Nanobody variants against the toxin HicA

The nanobody covered a surface of HicA where an exposed β-strand lies beside a helix, offering backbone hydrogen bonds next to a patch of aromatic and small residues. All structures and outcomes described here were computed, not measured in an assay.

Target sequence: MIKVSALGSRNRKTFDDVMTEPPKSGIKWDDVVALIKAVGGTIKNNNGSRRKFQIGTTKFSTHEPHPKNVMDKGAVAGLKEWFVNCVGVDYE

Starting nanobody: EVQLVESGGGLVQPGRSLTLSCAASGFTFSFNLMGWYRQAPGKQRELVAAISPAFEIDADSVKGRFTISRDNAKNSIYLQMNSLRPEDTALYYCAALNQILGISYWGQGTQVTVSS

Folding the sequences together gives this model.
Amino acid sequence: MIKVSALGSRNRKTFDDVMTEPPKSGIKWDDVVALIKAVGGTIKNNNGSRRKFQIGTTKFSTHEPHPKNVMDKGAVAGLKEWFVNCVGVDYE
Amino acid sequence: EVQLVESGGGLVQPGRSLTLSCAASGFTFSFNLMGWYRQAPGKQRELVAAISPAFEIDADSVKGRFTISRDNAKNSIYLQMNSLRPEDTALYYCAALNQILGISYWGQGTQVTVSS
Repeated sequence: MIKVSALGSRNRKTFDDVMTEPPKSGIKWDDVVALIKAVGGTIKNNNGSRRKFQIGTTKFSTHEPHPKNVMDKGAVAGLKEWFVNCVGVDYE
Repeated sequence: EVQLVESGGGLVQPGRSLTLSCAASGFTFSFNLMGWYRQAPGKQRELVAAISPAFEIDADSVKGRFTISRDNAKNSIYLQMNSLRPEDTALYYCAALNQILGISYWGQGTQVTVSS
């Protein structure tokens, strides 16, 4: 469960950007990593550029963008889906 | 016409494994996100796993025992289900979502029953 009211200002902006429809361009990988850690998640490196986010027992696997530090829009859309459908979002 | 055909369900003993398959046809421009959902009697349908070219999701309820995979050449996804438990008993649905068009397609489901 992501408690939106508990996010600091930088992480709140990243969260709001991830939740934007249509998927927003320019979202940076490092900002997403910071958000995941702030909500109690972990990040593991797998083979090559593959990365696995985990919050509780639910997981989201994707590729770290290289050489640019900007997330693919498809991955951003998937991150939103994961937040809403698996992790849970609480705006209160 | 889009069709999703699930197969591979059946009756299995606890601790055993089962592989579900879902073949998609007529799905030529909207193959972006596919997934497996399940619904047990008296419960809401829940996401089990999802896959797209950009990401994979593993739902909390299966605790890492299930693995989703994709074969783009066959327009198919699979669910490898290991260490099956009686609580995994459910009707398993394949779904395909076209996020651009906001349209979802569902198969008829394949029954998985885990019992002694």

Residues are numbered sequentially along each chain, not by an antibody scheme. At the start, binder CDR2 residues A54, E56 and D58 hydrogen-bonded along the target strand from T58 to T62, while binder F55 and I57 lay against target F60 and the helix. Each variant was compared with its parent, the best design at that point.

(1) Grafting E56Y onto the parent greatly loosened its predicted grip on the target. Binder E56 had paired its backbone with target S61 and formed a salt bridge with target R50. The variant had no reliable pose, so the cause is uncertain, but a bulky ring may fit poorly beside this strand.

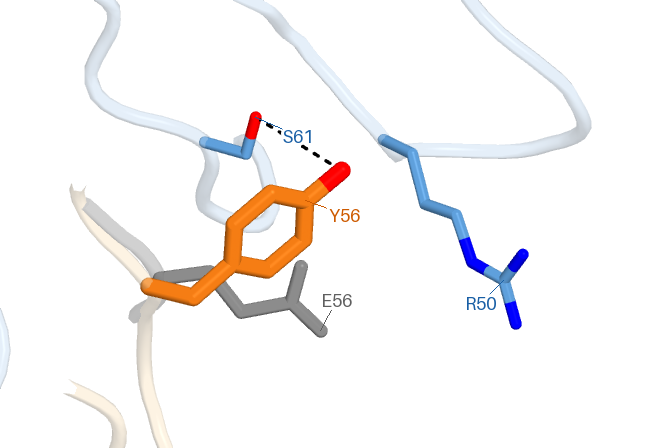
E56Y is shown near target R50 and S61, with the old side chain gray, the new one orange and target residues blue. Throughout, dashed lines are the polar contacts of just the one model drawn; some don't hold up in repeat predictions, and the text doesn't count them.

(2) The consequence of I57T was much weaker predicted binding. Binder I57 had rested against target F60 and W82, and the variant could not be placed with confidence. Threonine, smaller and polar, probably covered these aromatic rings poorly.

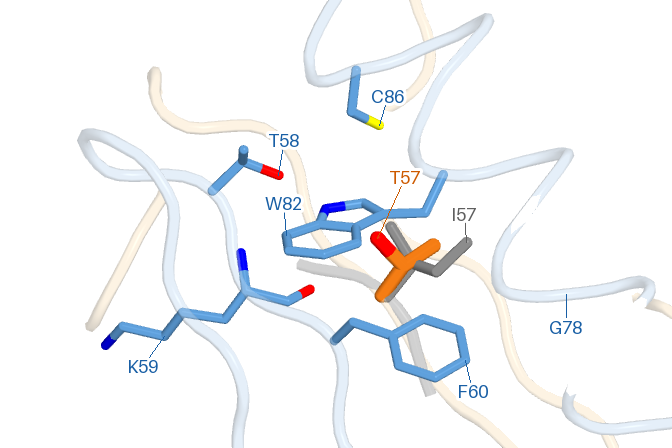
I57T is laid onto the parent's pose, near target F60, G78 and W82.

(3) For L97K, the computed verdict was an improved binder. In CDR3, L97 had made no consistent target contact, whereas lysine formed a salt bridge with target E81. Its reach and positive charge likely added an anchor on the helix. This variant became the parent.

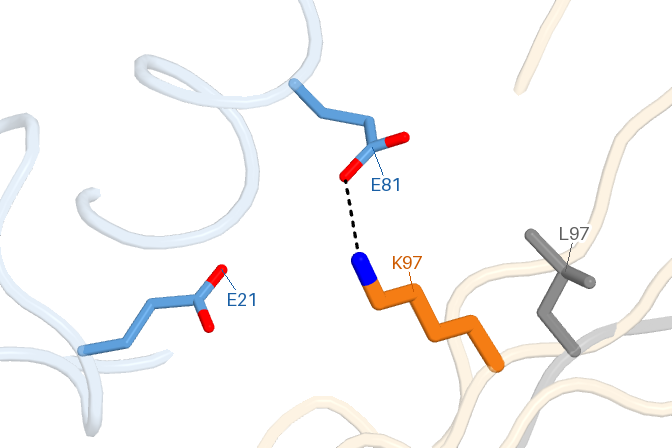
L97K is shown with target E21 and E81.

(4) The modelled interaction between the target and the F55N variant suffered severely. Binder F55 had lain against target F60, G74 and G78, and no dependable pose remained without it. Glycines leave a helix surface open to a flat ring, a space that small, polar asparagine probably could not fill.

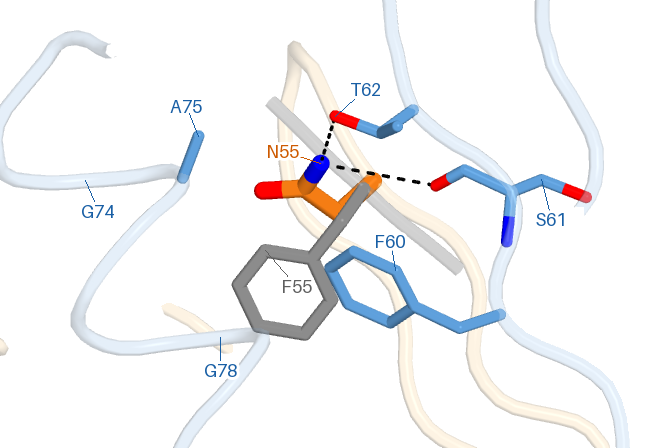
F55N is shown with target residues including F60, G74 and G78.

(5) Introducing L33I+F55L greatly loosened the predicted grip. In the parent, L33 of CDR1 contacted target E81, and binder F55 occupied the glycine patch. The variant's placement was uncertain. Loss of the ring would agree with the F55N result, but neither mutation was tested alone.

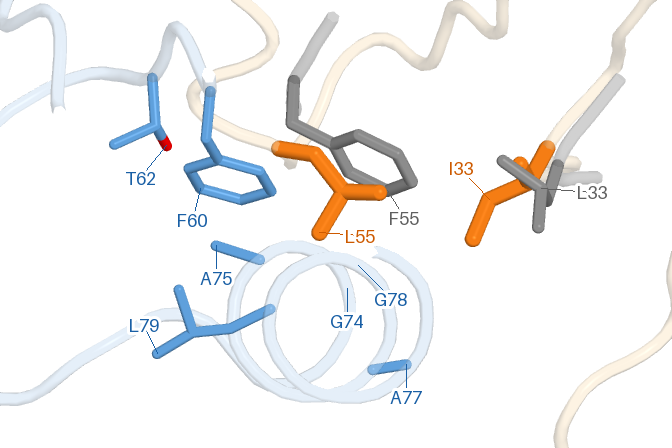
L33I+F55L is laid onto the parent's pose, near target F60, G74 and G78.

(6) The result of A59I+I100L was much weaker computed binding. Binder A59 had only grazed target T58 and C86, while binder I100 had leaned on target P23. No trustworthy pose emerged. Crowding at binder position 59 was plausible, although this pair could not separate the two effects.

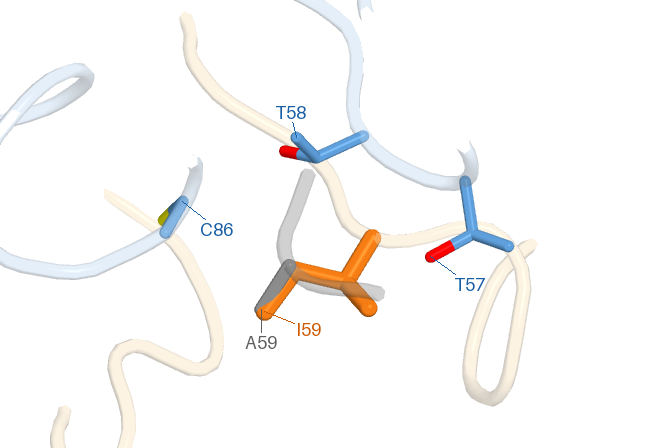
A59I is shown with target T57, T58 and C86.

(7) For A59W, the predicted verdict was a severely impaired binder. Alanine's light touch on target T58 and C86 gave way to a complex with no well-defined arrangement. Those sparse contacts may have marked a tight space, too small for tryptophan.

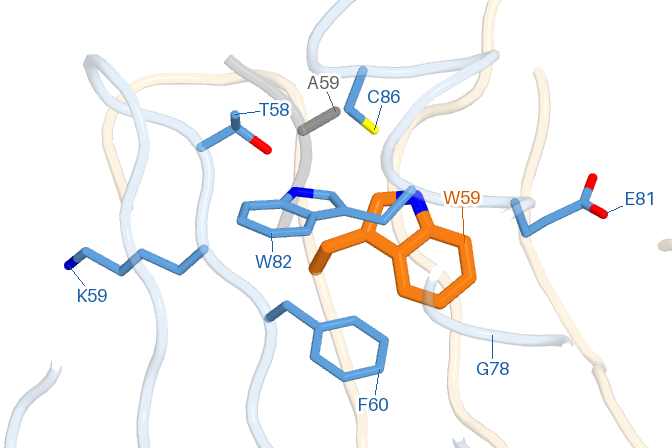
A59W is laid onto the parent's pose, near target T58, W82 and C86.

(8) The modelled interaction between the target and the E56T+Q99L variant benefited. Binder T56 kept the backbone pairing with target S61, and the earlier salt bridge to target R50 was already absent in the parent. Binder Q99 had contacted target A77 and hydrogen-bonded to its backbone and to target E81; leucine packed against both residues without those bonds. Binder F55 lost its contact with target G74. Threonine's preference for strands, leucine's nonpolar packing, or both may explain the gain. Both mutations were carried forward.

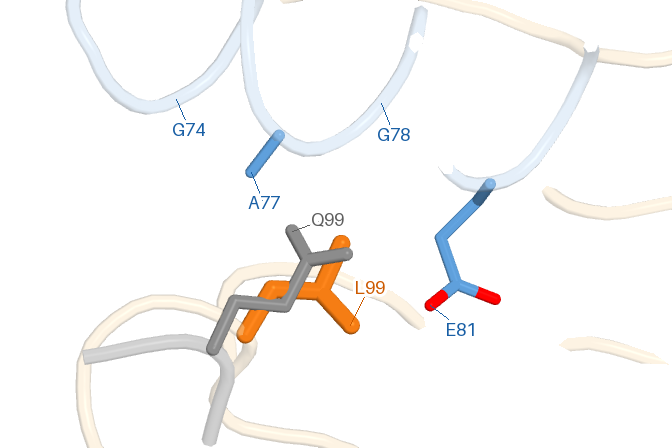
Q99L is shown with target G74, A77, G78 and E81.

(9) Grafting L33M onto the parent improved its predicted grip. Binder L33 no longer had a stable target contact in this parent, and methionine just brushed target E81, while binder D60 stopped packing against target T57. These small changes did not readily explain the improvement. The variant became the parent.

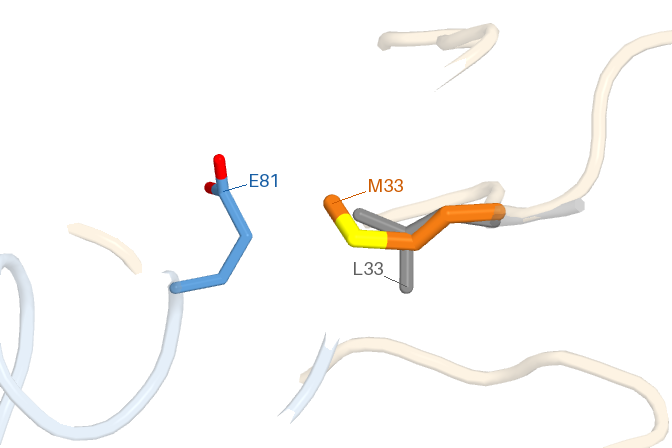
L33M is shown with target E81.

(10) The consequence of F55Y was weaker predicted binding. In this parent, binder F55 touched target F60, G74 and G78. Tyrosine kept target F60 and G78 but exchanged G74 for T62, suggesting that its hydroxyl shifted the ring within a closely fitting site.

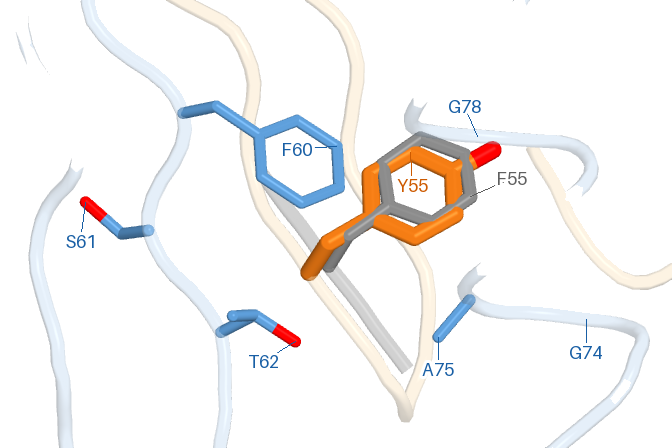
F55Y is shown with target residues including F60, T62, G74 and G78.

(11) For D58E+L99V, the computed verdict was an impaired binder. Binder E58 retained the backbone hydrogen bonds to target T58 and K59 and added packing against K59, and binder D60 again packed against target T57. Binder V99 still met target A77 but no longer reached E81. The shorter side chain may have cost more than the new contacts supplied, though either mutation could have been responsible.

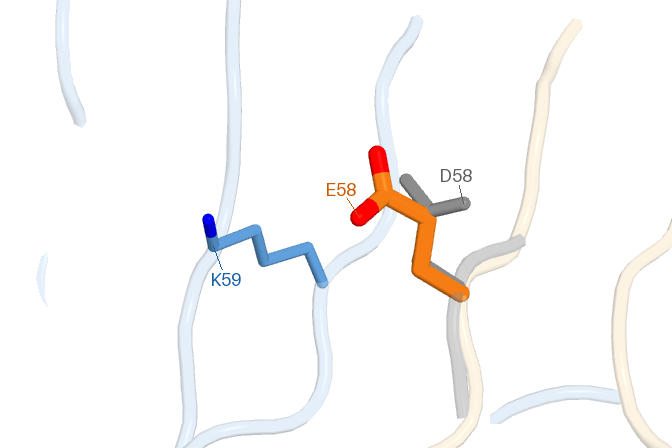
D58E is shown with target K59.

(12) The modelled interaction with the A54Y+A59L variant suffered badly. Binder Y54 kept alanine's contacts with target T62, G74 and A75 and added D72. Binder L59 skimmed target T57 instead of T58 and C86. Elsewhere, binder M33 and D60 gained contacts with target E81 and T57, respectively, while binder L47 lost target N85. The larger residues may have tilted the nanobody, but their individual roles were unresolved.

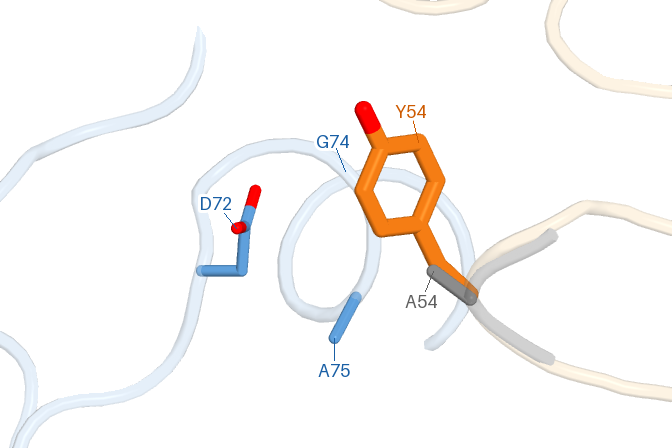
A54Y is shown with target D72, G74 and A75.

(13) Adding L99F+I100M left the predicted grip about unchanged. Binder F99 kept target A77 and E81 and also reached P23, while binder M100 kept target P23 and traded K73 for P22. This part of CDR3 seemed to accept alternative hydrophobic shapes. The parent was retained.

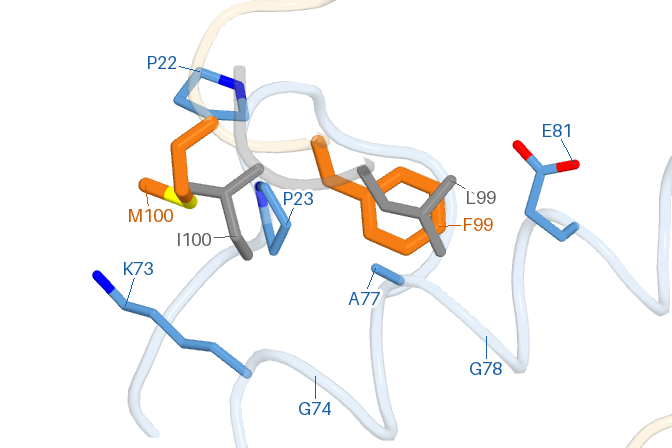
L99F+I100M is shown with target residues including P22, P23, K73, A77 and E81.

(14) The result of I57R was much weaker computed binding. Binder I57 had nestled against target F60, E81 and W82, and the variant had no credible pose. Although target E81 offered an opposite charge, arginine fared poorly, as threonine had, pointing to a need for nonpolar packing here.

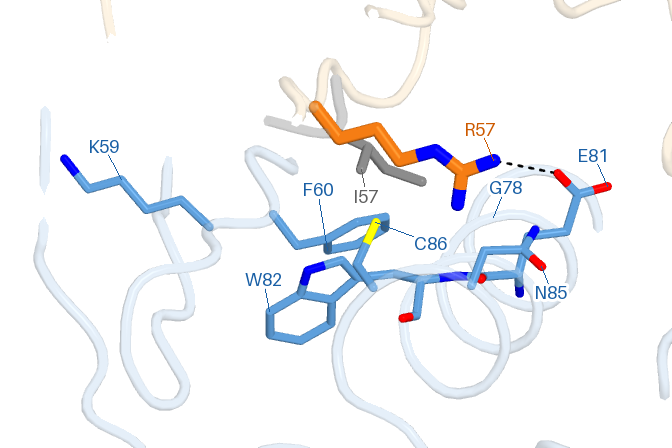
I57R is shown with target residues including F60, E81 and W82.

(15) For A54T, the predicted verdict was a roughly equivalent binder. Threonine preserved the backbone hydrogen bond to target T62 but lost alanine's packing against target G74 and A75, which therefore appeared dispensable. The mutation was not kept.

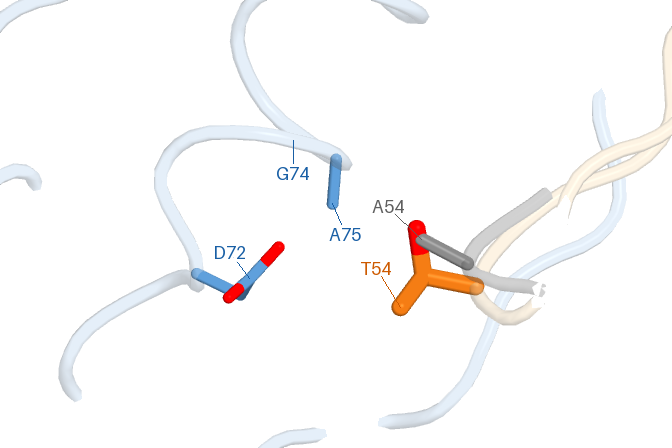
A54T is shown with target D72, G74 and A75.

(16) The modelled interaction with the I100L variant was essentially unaffected, and the parent stood. Like isoleucine, leucine lay against target P23 and K73. This tolerance suggested that A59I had caused the loss in variant 6, although the parent was different there.

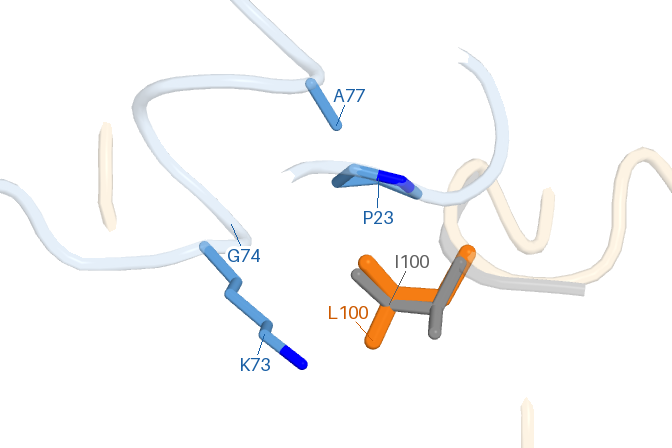
I100L is shown with target P23, K73, G74 and A77.

The best design was variant 9, which carried L33M+E56T+L97K+Q99L and was predicted to bind far better than the start.

Final sequence: EVQLVESGGGLVQPGRSLTLSCAASGFTFSFNMMGWYRQAPGKQRELVAAISPAFTIDADSVKGRFTISRDNAKNSIYLQMNSLRPEDTALYYCAAKNLILGISYWGQGTQVTVSS

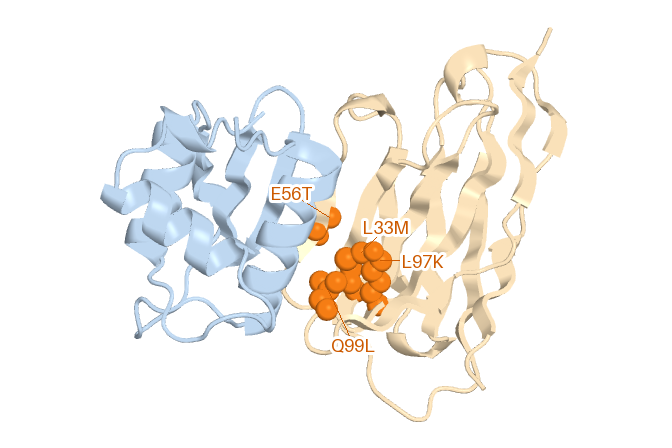
The final complex is shown with the target pale blue, the binder pale orange and the side chains that differ from the start as orange spheres.

The predictions favored a binder whose CDR2 backbone, at positions 54, 56 and 58, bonded to the target strand. Two nonpolar binder side chains appeared central: phenylalanine at 55, over target F60 and the helix glycines, and isoleucine at 57, against target F60 and W82. Binder position 56 accepted threonine and did not need a charge. Around target E81, the preferred binder residues were lysine at 97 for a salt bridge and, for less clear reasons, methionine at 33. Leucine at binder position 99 was favored together with T56, while 100 tolerated similar hydrophobic residues.

The predictions argued against replacing binder F55, even with tyrosine, and against polar or charged residues at 57, tyrosine at 56 and the D58E+L99V pair. They also favored keeping alanine at binder position 59, since every variant that enlarged it fared far worse, although only tryptophan was tested alone.